The target is a SnoaL-like polyketide cyclase from Kribbella.

Target sequence: MTPLAALERILHEGFATGNADIVDEVCAPDLIEHQFGLAGTGAQAREQVKAAIRQVHQLMPDIVYTLEDSVVVGDLVWARGRAKGTATGSFFGPPSNAPIDIALFEMARVVDGRIVEHWGCPDRFALLAQTGALARLG

Starting nanobody, numbered sequentially along the chain: QLQLVESGGGLVQAGGSMRLSCAASGSLDNYISGWHRQAPGKQRELVAAIEGGSTYYDDSVKGRFTISRDNTKNTVYLQMNSLKVEDTAVYYCARHGVDLFTVKSYWGQGTQVTVSS

Computed backbone of the complex, before any changes:
Amino acid sequence: MTPLAALERILHEGFATGNADIVDEVCAPDLIEHQFGLAGTGAQAREQVKAAIRQVHQLMPDIVYTLEDSVVVGDLVWARGRAKGTATGSFFGPPSNAPIDIALFEMARVVDGRIVEHWGCPDRFALLAQTGALARLG
Amino acid sequence: QLQLVESGGGLVQAGGSMRLSCAASGSLDNYISGWHRQAPGKQRELVAAIEGGSTYYDDSVKGRFTISRDNTKNTVYLQMNSLKVEDTAVYYCARHGVDLFTVKSYWGQGTQVTVSS
Repeated sequence: MTPLAALERILHEGFATGNADIVDEVCAPDLIEHQFGLAGTGAQAREQVKAAIRQVHQLMPDIVYTLEDSVVVGDLVWARGRAKGTATGSFFGPPSNAPIDIALFEMARVVDGRIVEHWGCPDRFALLAQTGALARLG
Repeated sequence: QLQLVESGGGLVQAGGSMRLSCAASGSLDNYISGWHRQAPGKQRELVAAIEGGSTYYDDSVKGRFTISRDNTKNTVYLQMNSLKVEDTAVYYCARHGVDLFTVKSYWGQGTQVTVSS
């Protein structure tokens, strides 16, 4: 499984569907996660990613991911994409029902068909602004 | 532990200007920087926020206040122009670390801004 294919699987089969068990198929047991709010290693990182998959789906059951550009260098994939959906779930307050369209940047190291190391940067400022949640921080 | 120190508050005549500063003890990376205010008897409210090149302003201050940051000094500023008596409040700087489902916030001690008629 190519680095890009591994990244696409966790996005399309996991985050887009709420299927947290995809982590057991696509991520290495000793996963290193760098994304702010999910950072950790091994079982802790895997459980945090599983929780994030479930929470993203609760917030936006109709979320769709599109990878717009990518490059693979050795075992690394770099990708730029979009996440779109409707925020029908609670997010720092009552559901906004706002349309969401945010950028995301992803990087993953893939060895033997599994993600061993991951970096992610969704545009959280845009998400907070689009949902009206930014004013409720604090 | 991130520490935040506000400065620049005080007394100003209506129509005047004032600049608040908020220095952080560490990097601002991965934080949304915000200015909040609390008038007597009211809930604290977000006035302005900045992350990277993106800004937010409450409608009551839009066009009069400008938030900015200097990453080399880990400092965030609030330029307040055309001040009104209604702007009188304790102003707090904040840093909000936000992931998809949790937030961790750091707050300064606050600085009083008083706008006299």

All structures and binding outcomes here come from computer models of the interface, and none is measured.

What happens when the binder takes Y56M+L100F, in CDR2 and CDR3? Predicted binding is reduced. Binder Y56 originally rests against target F125 and L134, while binder L100 only grazes target F91. The edited nanobody cannot be placed reliably, so its contacts are unknown and neither edit can be blamed alone. The starting design remains the template, the best so far and the base for further edits.

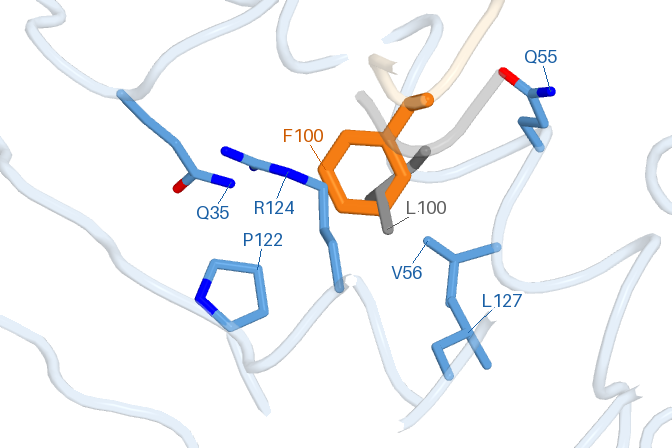
L100F near target Q55, V56 and R124, with the old side chain in gray, the new one in orange and target residues in blue. Dashes in these pictures mark polar contacts in a single prediction; the discussion ignores those that don't recur across predictions.

How does D29I, in CDR1, fare? Predicted binding is essentially unchanged. Neither aspartate nor isoleucine keeps a steady contact with the target, so the new hydrophobic group probably has nothing to pack against. The template keeps D29.

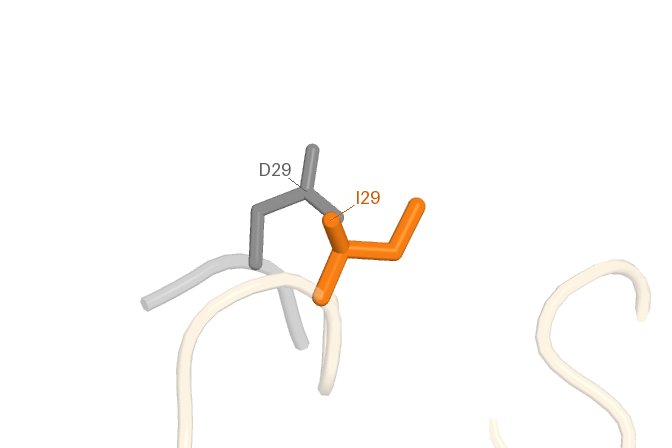
D29I, with no target residue close enough to be drawn.

What does E51M do in CDR2? Predicted affinity rises. Binder E51 forms a salt bridge with target R124 and lies against target F125, whereas methionine keeps only the F125 contact. A flexible, nonpolar side chain may suit that aromatic ring well enough to outweigh the lost salt bridge, since partly burying a charge is costly. This design becomes the template.

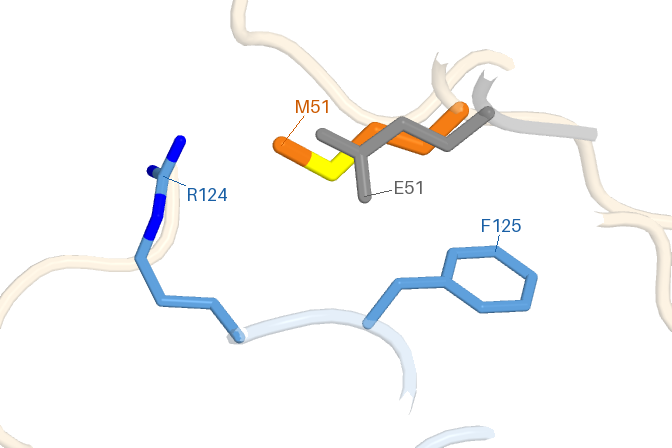
E51M beside target R124 and F125.

Where does L28I, in CDR1, leave the design? It comes out about level in the prediction. The edit shifts a branch in a hydrophobic side chain that has no lasting contact with the target in either form. L28 stays.

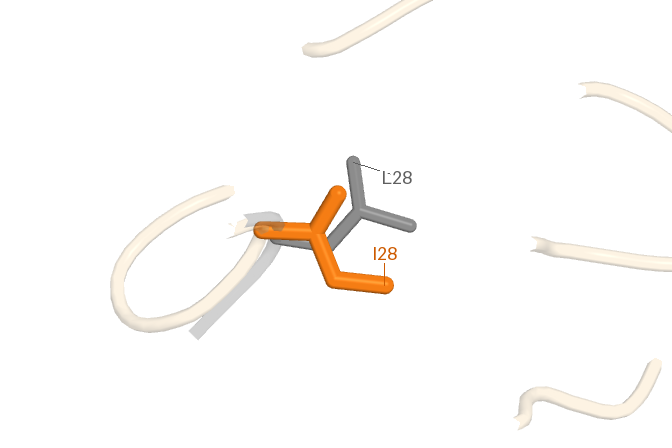
L28I, with no target residue within drawing range.

What comes of I32M+T102E, in CDR1 and CDR3? The design falls far behind in the prediction. Binder I32 sits against target F125 and L134, and binder T102 brushes target F92, but the variant has no dependable binding position. Methionine may fit less snugly than isoleucine, or glutamate may bring an unwelcome charge near a nonpolar surface. The effects cannot be separated, and both edits are dropped.

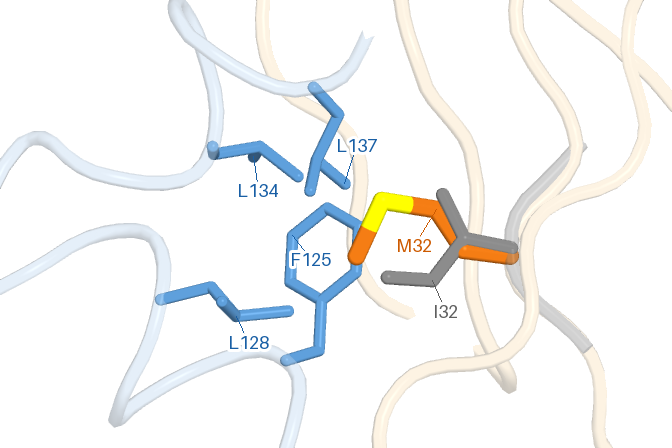
I32M overlaid on the template's pose, among target F125, L128, L134 and L137.

How does the interface respond to D99G in CDR3? Predicted affinity falls sharply. Binder D99 lies against target G37, and with glycine no convincing complex emerges. Glycine removes the side chain and frees the backbone, so the cost could lie in lost contact, a looser loop or both. D99 is retained.

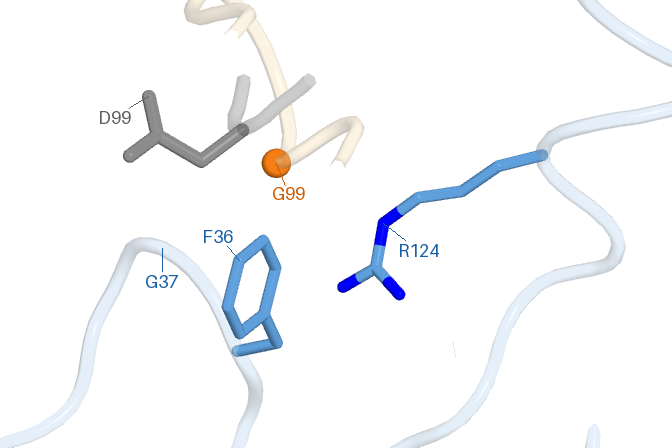
D99G near target F36, G37 and R124.

What about V98L+T102M, both in CDR3? This pair is expected to hurt badly. Binder V98 nestles against target F92 and L128 and makes a backbone hydrogen bond to target R124, while binder T102 hardly meets target F92. The variant's placement is too uncertain to give new contacts. Leucine might crowd a site that fits valine, though methionine could also be responsible. Neither edit is kept.

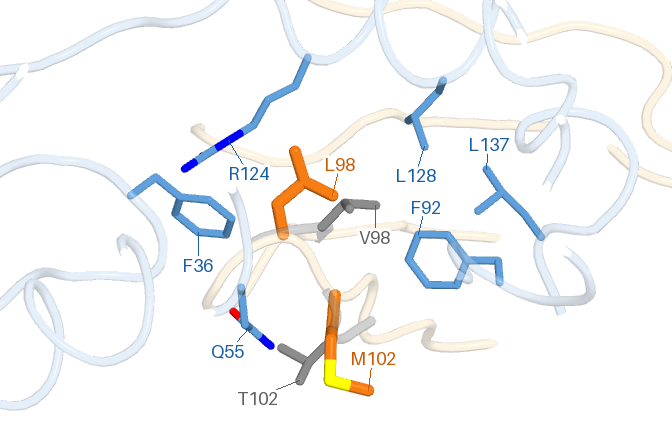
V98L+T102M with target F92, R124, L128 and L137.

How does G97L+T102K, also in CDR3, compare? It comes out ahead in the prediction. Binder G97 scarcely reaches target F36, but leucine packs against it. Lysine at binder position 102 only skims target F92, as threonine does. The added hydrophobic contact is a plausible explanation, although no design tests it alone. Both edits join E51M in the template.

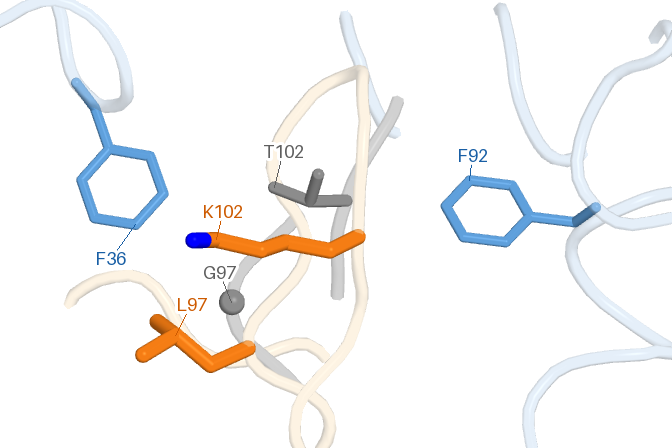
G97L+T102K beside target F36 and F92.

What is the effect of F101Y in CDR3? Predicted binding is reduced. Both rings lie against target Q55, so the contacts do not explain the difference. Tyrosine's hydroxyl may give up water without finding a hydrogen-bond partner. The template keeps F101.

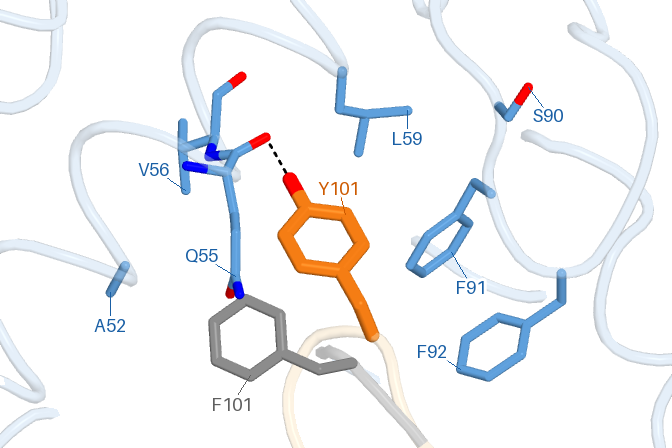
F101Y among target A52, Q55, V56 and F91.

What follows from M51V+T55V in CDR2? Predicted affinity drops steeply. Binder M51 presses on target F125, which binder T55 touches only lightly, and the variant finds no clear pose. Valine may be too short to replace methionine against the ring, but the loss of threonine's hydroxyl could matter too. Both edits are discarded.

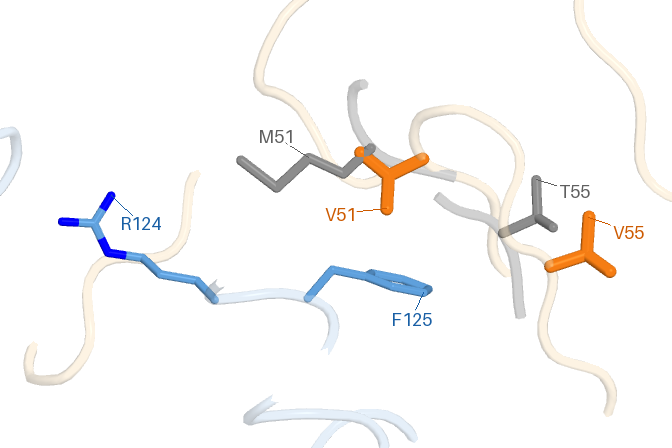
M51V+T55V near target R124 and F125.

How does S54V, in the same loop, turn out? It lands far behind in the prediction. Serine and valine both contact target F125, so the contact itself offers no explanation. Perhaps this part of CDR2 needs a small or polar residue to hold its shape. S54 stays.

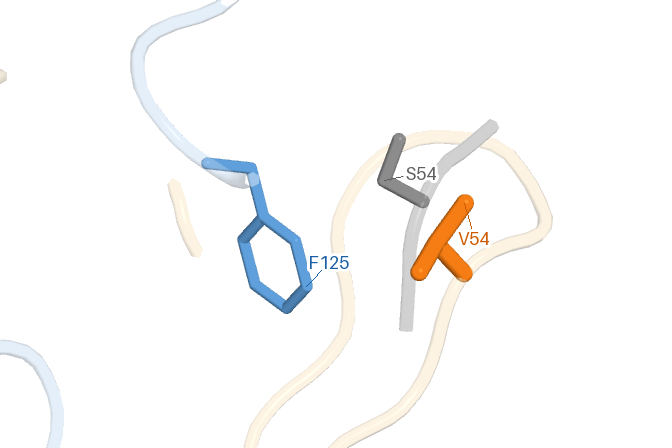
S54V next to target F125.

And what does S54I do there? Predicted binding is again greatly reduced. Where serine rests on target F125, the isoleucine design yields no trustworthy arrangement. Valine and isoleucine both branch near the backbone and lack a hydroxyl, which suggests that an aromatic neighbour is not enough reason to add hydrophobic bulk. The template is unchanged.

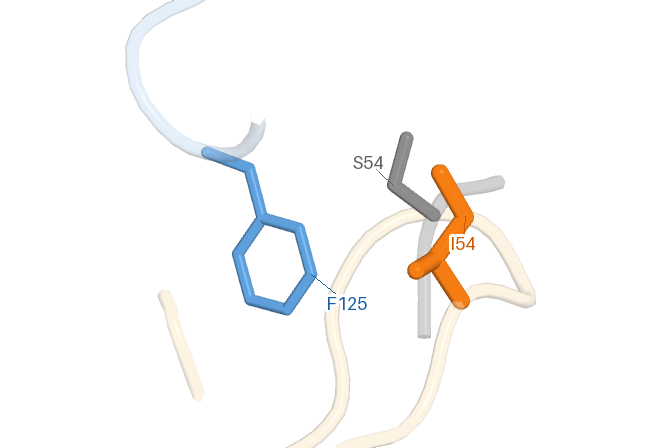
S54I next to target F125.

What happens with N30P in CDR1? Predicted affinity holds about steady. In the current template, binder N30 leans on target F36. Proline loses that contact, while binder L100 gains one with target V56, and these shifts may offset each other. The edit is not carried forward.

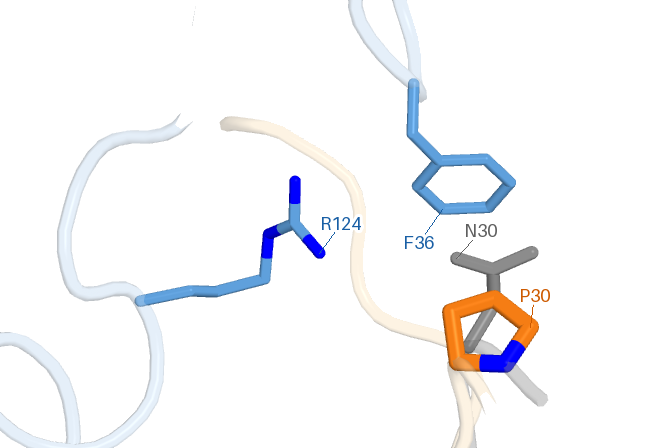
N30P with target F36 and R124.

How does the design take L100G in CDR3? Predicted binding is roughly the same. Leucine only grazes target V56, F91 and F92, and glycine is similarly marginal against target F91, F92 and R124. Meanwhile, binder V98 gains packing against target R124. The leucine side chain seems to contribute little in this template, but with no predicted gain from removing it, L100 remains.

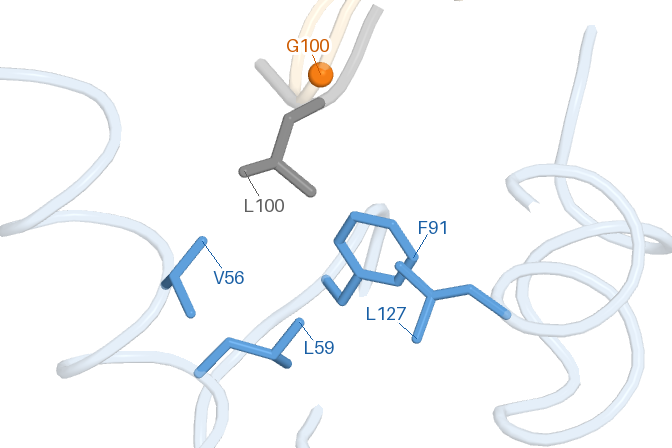
L100G near target V56, L59, F91 and L127.

What does V103I change in CDR3? Predicted binding is improved. In the template, binder V103 packs against target F92, while isoleucine, one carbon larger, also reaches target L137. Binder I32 and framework H36 gain contact with L137 as well, and binder L100 gains a backbone hydrogen bond to target Q55. The extra carbon may fill a gap and help the surrounding interface settle. The edit is kept.

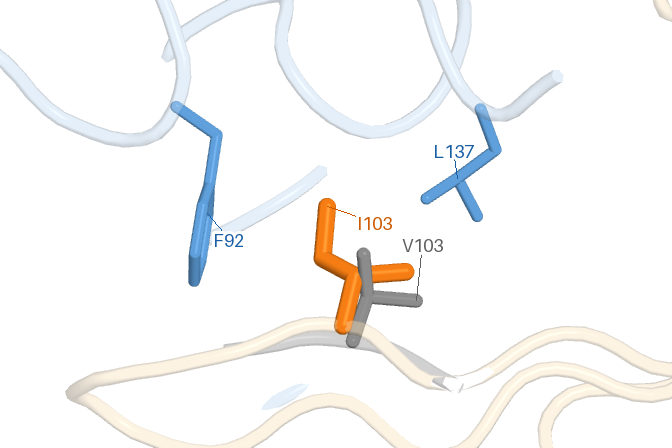
V103I with target F92 and L137.

The best design overall carries E51M+G97L+T102K+V103I. It comes out far ahead of the starting nanobody in the prediction, and its interface is modelled with confidence.

Final sequence: QLQLVESGGGLVQAGGSMRLSCAASGSLDNYISGWHRQAPGKQRELVAAIMGGSTYYDDSVKGRFTISRDNTKNTVYLQMNSLKVEDTAVYYCARHLVDLFKIKSYWGQGTQVTVSS

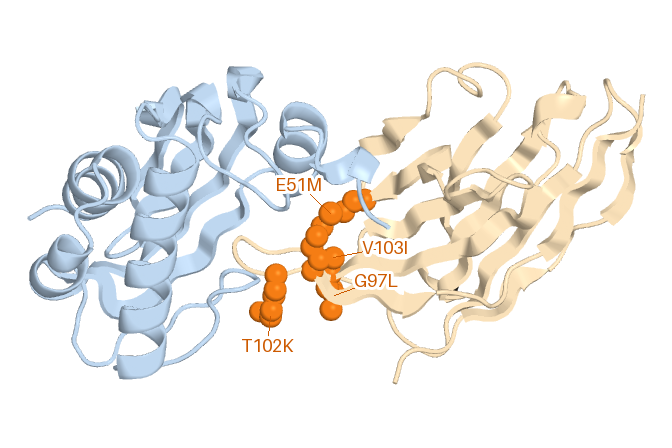
The whole final complex, with the target in pale blue, the binder in pale orange and the side chains that differ from the start as orange spheres.

What, then, does this target want from a binder? The predictions favor closely fitted, mostly nonpolar contacts. Binder I32, A49, M51, S54 and Y56 surround target F125, with methionine preferred to glutamate at 51 and serine preferred to valine or isoleucine at 54. Binder I32, L46 and Y56 cover target L134.

In CDR3, the predictions favor isoleucine at 103 to span target F92 and L137, phenylalanine over tyrosine at 101 against target Q55, and aspartate over glycine at 99 beside target F36 and G37. Binder V98 supplies packing against target F92 and L128 and a backbone hydrogen bond to target R124. Leucine at binder position 97 adds contact with target F36, though its predicted benefit is seen only together with K102.

The edits to avoid, by these predictions, are S54V, S54I, D99G and F101Y, along with the pairs Y56M+L100F, I32M+T102E, V98L+T102M and M51V+T55V, whose individual effects remain unresolved. The single edits tried at binder positions 28, 29, 30 and 100 make little predicted difference.